The target is stage V sporulation protein S from Bacillota, and the sequence shown may cover only one domain of it.

Target sequence: MKGADNIVEMKIGSGTKNGEKIRGYAPRCGKSLCELLKQNGEINIKSMGGAATNNAVKAIAHAQNLLEEENLGLIADSFVFKTEHMIREDGAEVDGVLLQIHTKLVA

The binder is a nanobody, with this starting sequence: QVQLVESGGALVQPGGSLRLSCAASGFIDNIWWARWYRQAPGKEREWVAGMVFDPSAKSYEDSVKGRFTISRDDARNTVYLQMNSLKPEDTAVYYCNVEDDGDYWGQGTQVTVSS

Backbone model:
Amino acid sequence: MKGADNIVEMKIGSGTKNGEKIRGYAPRCGKSLCELLKQNGEINIKSMGGAATNNAVKAIAHAQNLLEEENLGLIADSFVFKTEHMIREDGAEVDGVLLQIHTKLVA
Amino acid sequence: QVQLVESGGALVQPGGSLRLSCAASGFIDNIWWARWYRQAPGKEREWVAGMVFDPSAKSYEDSVKGRFTISRDDARNTVYLQMNSLKPEDTAVYYCNVEDDGDYWGQGTQVTVSS
Repeated sequence: MKGADNIVEMKIGSGTKNGEKIRGYAPRCGKSLCELLKQNGEINIKSMGGAATNNAVKAIAHAQNLLEEENLGLIADSFVFKTEHMIREDGAEVDGVLLQIHTKLVA
Repeated sequence: QVQLVESGGALVQPGGSLRLSCAASGFIDNIWWARWYRQAPGKEREWVAGMVFDPSAKSYEDSVKGRFTISRDDARNTVYLQMNSLKPEDTAVYYCNVEDDGDYWGQGTQVTVSS
């Protein structure tokens, strides 16, 4: 049995850089998730905050579409939620929701 | 025109270590993925390790987990593969792959693990 330390972790961000949106960020995350799932069979996705969580959900949908083209699929079967108090690089104190989604490749 | 140049391949004894480098000779904007592959004589090229930069993840083929580490130096636009506890079955030509909007490959560096 693999423990949590052995499952590859994918950290999905807000999709912004220097305050500007990254074009095609969620589809890019989905493509990366698809590749990682094919390599590893399972991936723990982590996101912090609303924008990142939205991107994680969209990434799963994009990955599902890509896997379907290869007669494969994924399931998301575990969801861990926590409120985290954090200090950002600029010193601001924020509360965010940390979400971990366990995903598995399905043949 | 971007070219990738691998370096660091050598002949080493079992149990030894090597660090492979993959440097871009031109400008690569907004690197998305970096990967290492290897190809032993008479075998198909196989994936060894990869890292995606954002979203952030690192991934390794089972036989190298715990022994190999992929990393990068953003300031030098260079990707590395640290290889520890080398075994004869790690003998291969190692190739670097980098993806942004384009897909770039190096020409390979030979790693030989033999007594």

The site spans a helical surface carrying target Y25, R28, S32, E35 and L36, and a neighboring strand carrying target M10, K11 and I12. Both chains are numbered sequentially, without an antibody numbering scheme. All structures are computed, and each gain or loss in binding is a prediction that no experiment has checked. Every change is made in the binder, and each mutant is compared with the parent sequence, the best design up to that point.

What does R35K+V52Y+D54N do?

Prediction: Binding is much weaker, with no reliable model of the complex. In the parent sequence, binder R35 in CDR1 forms a salt bridge with target E35. In CDR2, V52 grazes target S32, and D54 hydrogen-bonds to target Y25 and R28. Lysine keeps the charge but may lack arginine's reach, while tyrosine may crowd the helix.

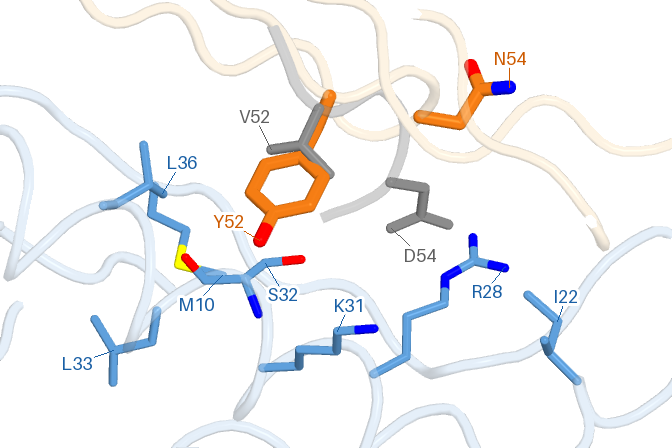
D54N and V52Y on the parent's pose near target R28 and S32, with old side chains gray, new ones orange and target residues blue. Only one of the repeated predictions is pictured each time, with dashes for its possible hydrogen bonds; the discussion ignores those that don't recur across predictions.

How does P55I+S56E+K58R fare?

Prediction: A large loss, with no dependable pose. Binder P55 nestles against target M10, I12 and C29, S56 makes a backbone hydrogen bond with target K11, and K58 only skims target V8. Losing proline's rigid ring may loosen this stretch of CDR2.

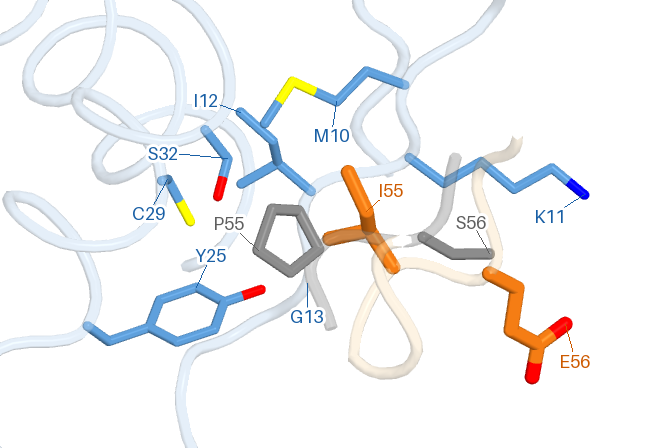
P55I and S56E on the parent's pose, near target M10, K11 and I12.

What happens with D29S+W32F+P55A?

Prediction: The modelled interaction gets far weaker, and its geometry is uncertain. Binder D29 has no stable contact here, but W32 lies against target R28 and K31 and hydrogen-bonds to target S32. Phenylalanine lacks tryptophan's ring NH, and alanine offers less nonpolar surface than P55.

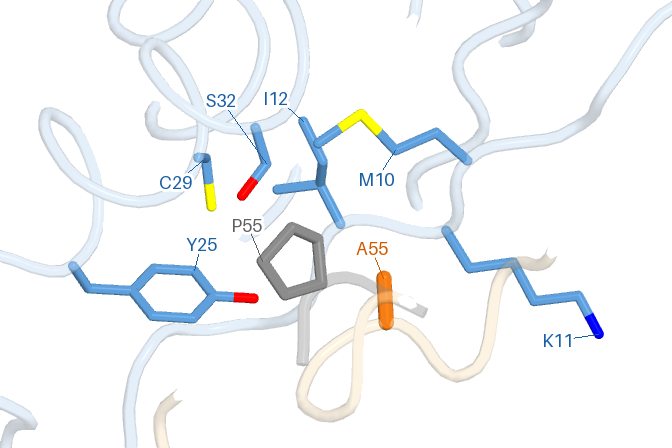
P55A on the parent's pose, near target M10, I12 and C29.

And R35M+V52G+D54L?

Prediction: The combination is computed to be highly unfavorable, with no clear docking position. Methionine cannot form the salt bridge to target E35, glycine removes the side chain beside target S32, and leucine cannot keep the hydrogen bond to target Y25. Any of these could contribute.

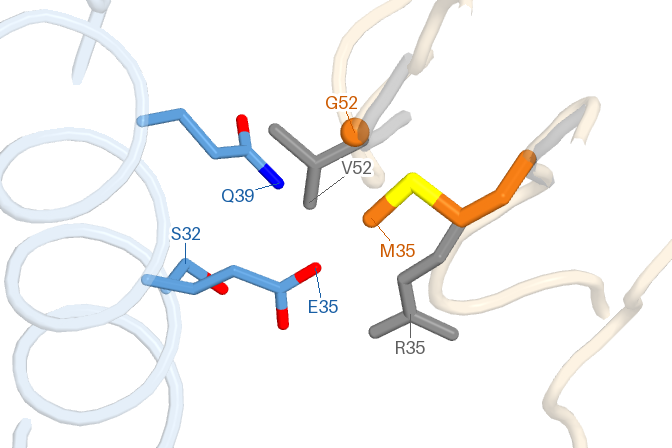
R35M and V52G on the parent's pose, near target S32 and E35.

What is the effect of A34I+F53V+D54G?

Prediction: A large gain, and this mutant becomes the parent sequence. Binder positions 34 and 53 make no lasting target contact before or after. G54 gives up the aspartate's hydrogen bonds and only brushes target Y25. Meanwhile binder W32 leaves target K31 and gains contact with target Y25 and C29, and binder E99 in CDR3 moves its salt bridge from target K31 to R28.

Glycine may make room for the tryptophan to settle against the helix, but the other two changes could also reshape the loops, so none can take the credit alone.

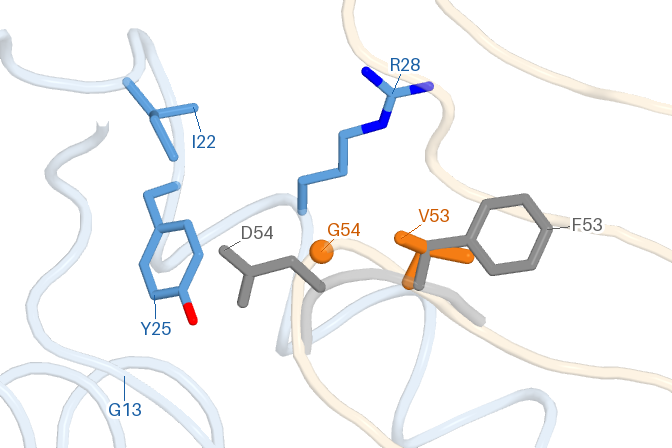
D54G and F53V, near target I22, Y25 and R28.

How does W32Y+R35Y compare?

Prediction: Binding is far weaker, and no trustworthy pose emerges. Binder W32 now rests against target Y25, R28 and C29, a surface that the smaller tyrosine may cover less well. Tyrosine at 35 has no charge to pair with target E35.

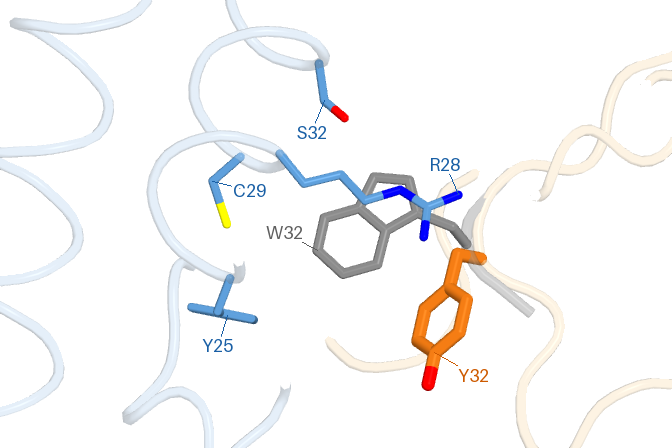
W32Y on the parent's pose, near target Y25, R28, C29 and S32.

What comes of V52L+S56W?

Prediction: Binding is stronger, and both changes are carried into the new parent sequence. Where valine only grazed target S32 and L36, binder L52 sits snugly against them. Binder W56 keeps the backbone hydrogen bond to target K11 and adds contact with that residue, whose long side chain suits an aromatic ring. Binder A57 loses touch with target L36, but the added nonpolar contact plausibly outweighs that.

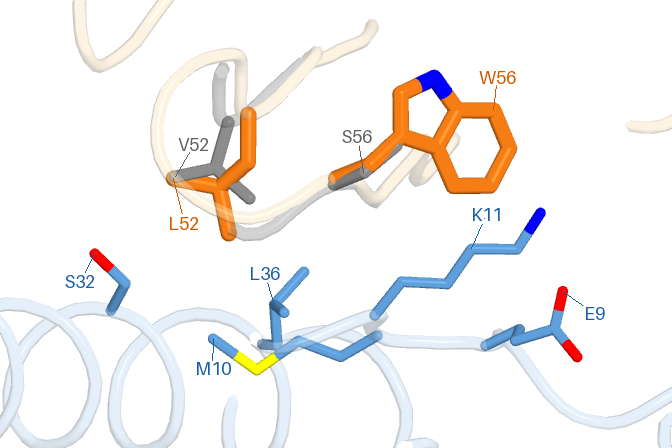
S56W and V52L, near target K11, S32 and L36.

What about R35D+A57G?

Prediction: A steep loss, leaving the binder without a convincing placement. Aspartate puts a negative charge where binder R35 paired with target E35, which would be expected to repel. Glycine removes the methyl group that A57 sets against target M10.

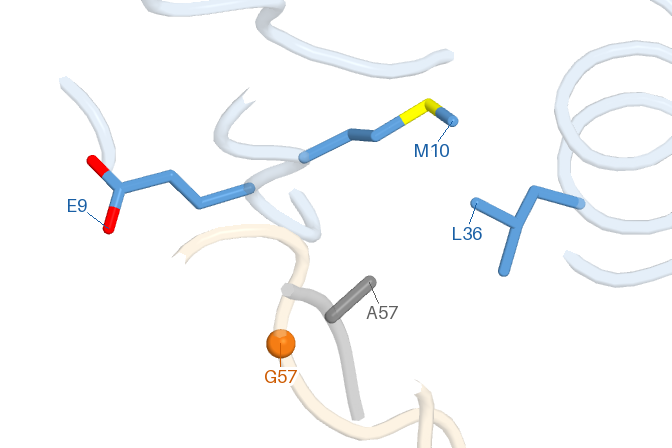
A57G on the parent's pose, near target M10 and L36.

What does N30D+D100W do?

Prediction: The modelled interaction gets much weaker. Binder D30 turns the asparagine's hydrogen bond to target K17 into a salt bridge and touches target I22, but W100 loses the backbone hydrogen bond that D100 made with target R28. Binder I31 gains contact with target Y25 and R28, and binder W33 hydrogen-bonds to target E35, while binder W32 loses its contacts with target Y25, R28 and C29. The new bonds apparently cannot make up for those lost.

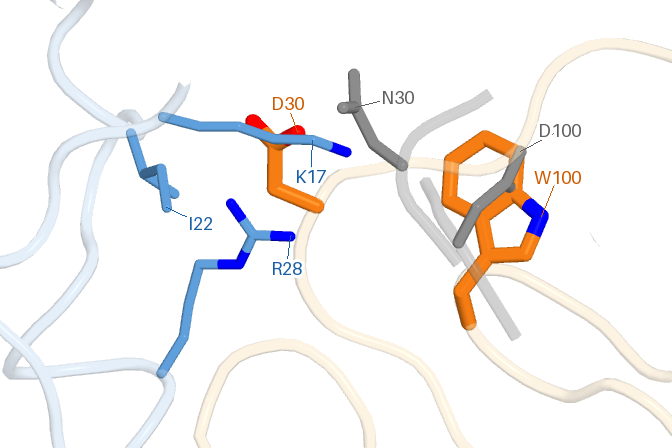
N30D and D100W, near target K17, I22 and R28.

How does N30R+P55I+K58M perform?

Prediction: It is computed to be very unfavorable, and the pose is unresolved. Arginine brings a like charge toward target K17, and branched isoleucine may fit poorly where proline met target M10, I12 and C29. Binder K58 had only glancing contact with target V8 and E9.

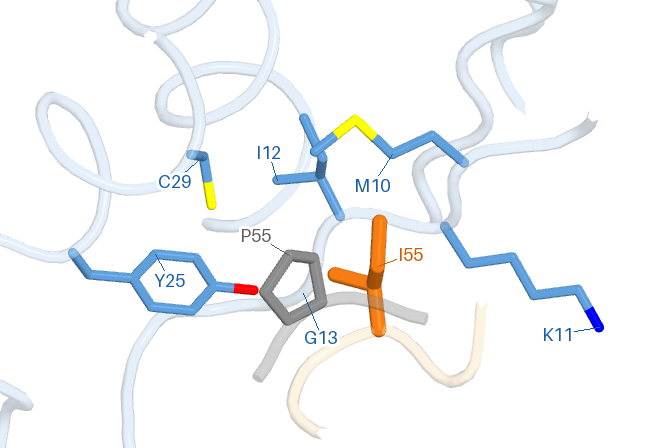
P55I on the parent's pose, near target M10, I12 and C29.

What follows from D29E+R35L?

Prediction: Binding drops sharply, with no reliable complex. In this parent sequence binder D29 forms a salt bridge with target K17, which the longer glutamate might still make. Leucine cannot pair with target E35, making it the likelier cause.

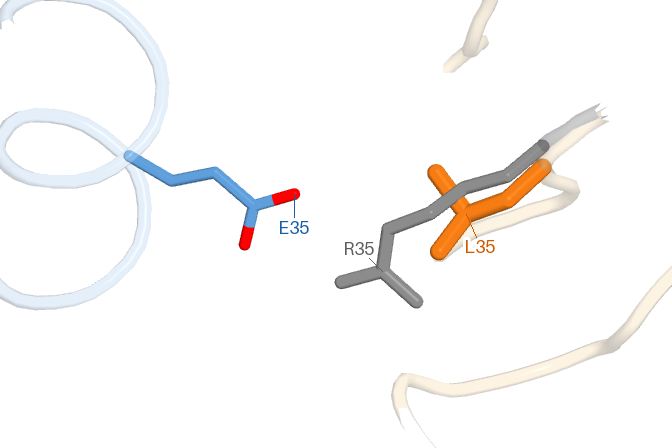
R35L on the parent's pose, beside target E35.

And P55A+W56D?

Prediction: A large loss, with the docking left in doubt. Both binder side chains shrink, probably reducing contact with target M10, K11 and I12. Aspartate could attract target K11, but it also lies near the acidic target E9.

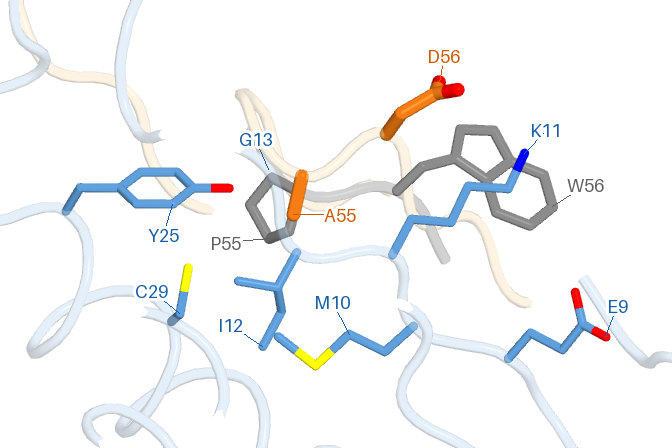
P55A and W56D, near target E9, M10, K11 and I12.

What happens with W32N+W56E?

Prediction: Binding is much weaker, and no pose is dependable. Polar side chains replace the binder tryptophans lying against target Y25 and K11. Neither asparagine nor glutamate supplies a broad, flat surface, which may explain the loss.

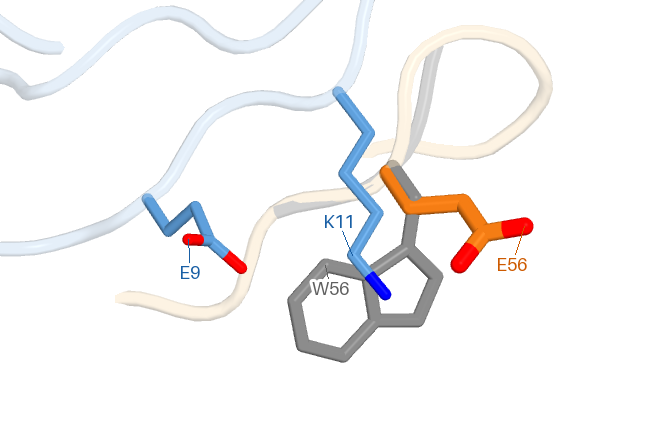
W56E, near target E9 and K11.

How does W56H+K58G fare?

Prediction: The modelled interaction weakens greatly, and the binder's position is unclear. Histidine offers target K11 a smaller, more polar ring. Binder K58 has only slight contact with target V8 and E9, but glycine there may make the backbone too flexible.

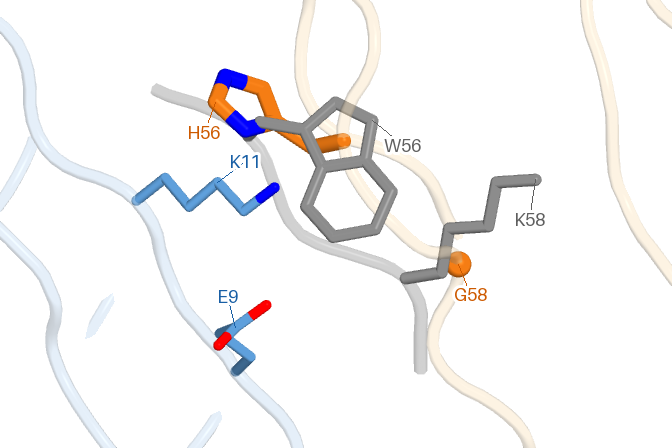
W56H and K58G on the parent's pose, near target E9 and K11.

What is the effect of R35N+P55D+D101N?

Prediction: A heavy loss, without a credible pose. The asparagines remove the charges behind the salt bridges from binder R35 to target E35 and from binder D101 to target R28. Aspartate at 55 also brings a charge to the nonpolar patch of target M10, I12 and C29.

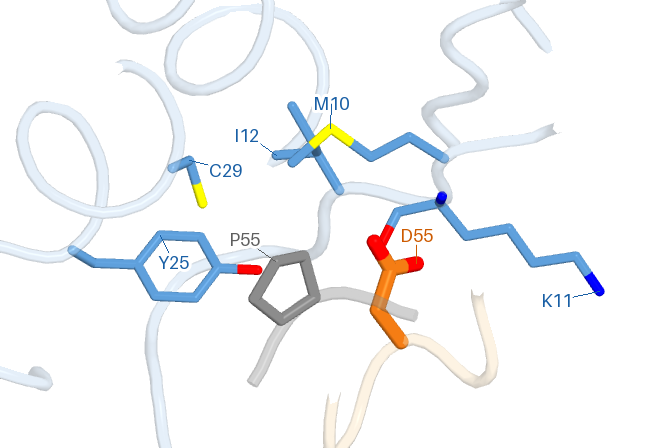
P55D on the parent's pose, near target M10, I12 and C29.

What about W32E+P55I+W56L?

Prediction: This is computed to be strongly unfavorable, with no settled arrangement. Glutamate might pair with target R28 but cannot cover target Y25 and C29 as tryptophan does. Isoleucine and leucine stay nonpolar but alter the shape that CDR2 presents to target M10, K11 and I12.

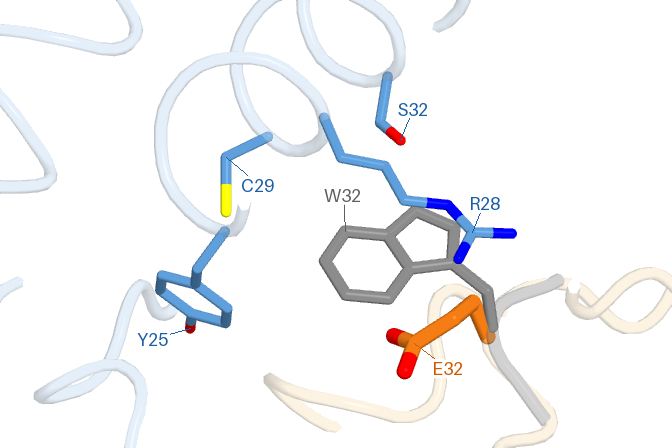
W32E on the parent's pose, near target Y25, R28 and C29.

What does G54Y+S59V+D100G do?

Prediction: Binding is far weaker. Binder Y54 leans on target I22 and Y25, V59 trades serine's hydrogen bonds to target Q39 and N40 for contact with target V8 and L36, and G100 loses the backbone bond to target R28.

Binder I31 and W33 gain hydrogen bonds to target R28 and E35, respectively, while binder N30 loses its bond to target K17. Binder W32 leaves target Y25 and C29 and returns to target K31. The tyrosine may displace it, though the other changes could also matter.

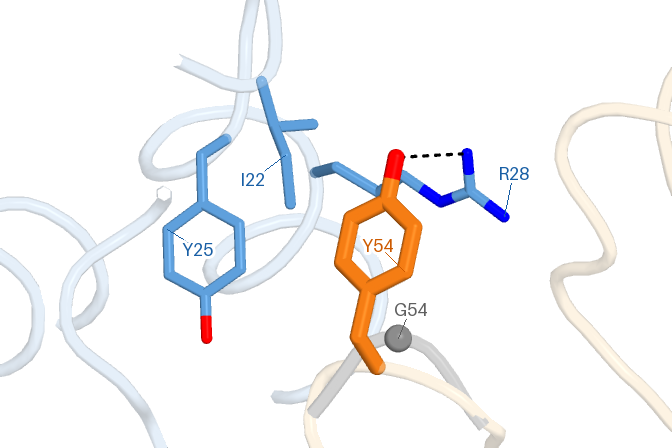
G54Y, near target I22, Y25 and R28.

How does W32D+K58Y compare?

Prediction: A large loss, with no well-defined complex. Aspartate is probably too small and polar to replace binder W32 against target Y25, R28 and C29. The faint contacts of binder K58 say little about what tyrosine does there.

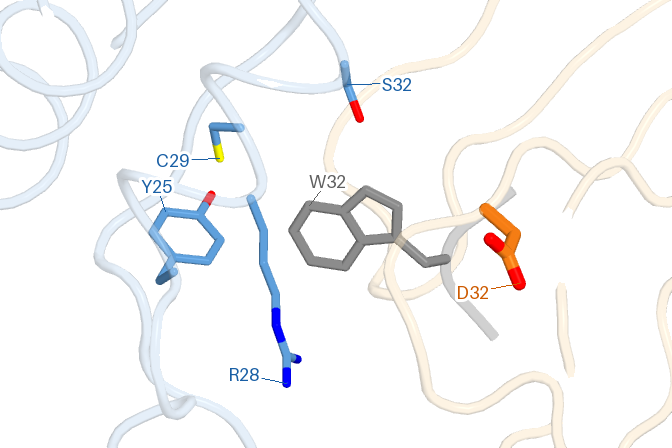
W32D, near target Y25, R28, C29 and S32.

What comes of P55I+K58N?

Prediction: The modelled interaction gets much weaker, and the pose is unreliable. Since binder K58 only skims target V8 and E9, the likelier cause is the loss of proline against target M10, I12 and C29, though neither change is tested alone.

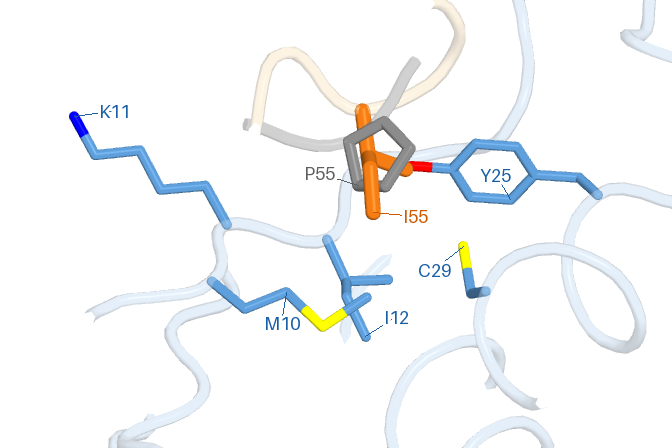
P55I, near target M10, I12 and C29.

The best design overall is the start plus A34I+V52L+F53V+D54G+S56W. Its interface is modelled with confidence, and its predicted binding is much stronger than that of the start.

Final sequence: QVQLVESGGALVQPGGSLRLSCAASGFIDNIWWIRWYRQAPGKEREWVAGMLVGPWAKSYEDSVKGRFTISRDDARNTVYLQMNSLKPEDTAVYYCNVEDDGDYWGQGTQVTVSS

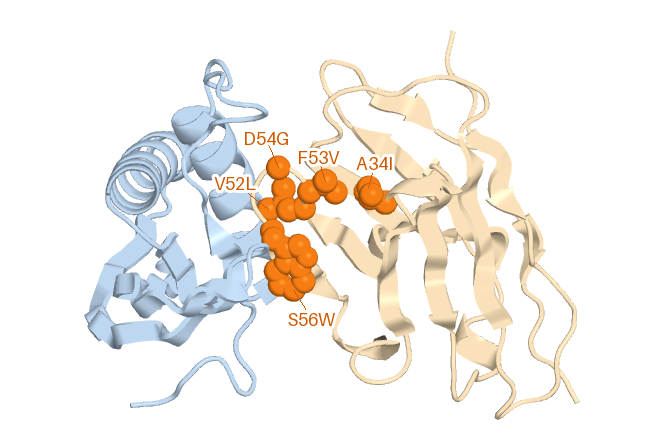
The whole final complex, with the target pale blue, the binder pale orange and side chains that differ from the start as orange spheres.

Against the target's helical surface, the predictions favor tryptophans at binder positions 32 and 33, leucine at 52 beside target S32 and L36, and a tiny glycine at 54. Along the strand they favor binder P55 against target M10 and I12, a large aromatic at 56 with its backbone bonded to target K11, and A57 beside target M10. Binder W47 and S59 meet target Q39, with the serine also bonding to target N40.

They also favor complementary polar partners: binder R35 for target E35, binder D29 and N30 for target K17, and the acidic binder E99, D100 and D101 around target R28.

The predictions argue against replacing binder W32, R35, P55 or W56, adding bulk at 54, or disturbing D100, and against new contacts that come at the cost of binder W32's fit with target Y25 and C29. Because every mutant combines changes, these preferences are inferred from recurring patterns, and no single position's contribution is isolated.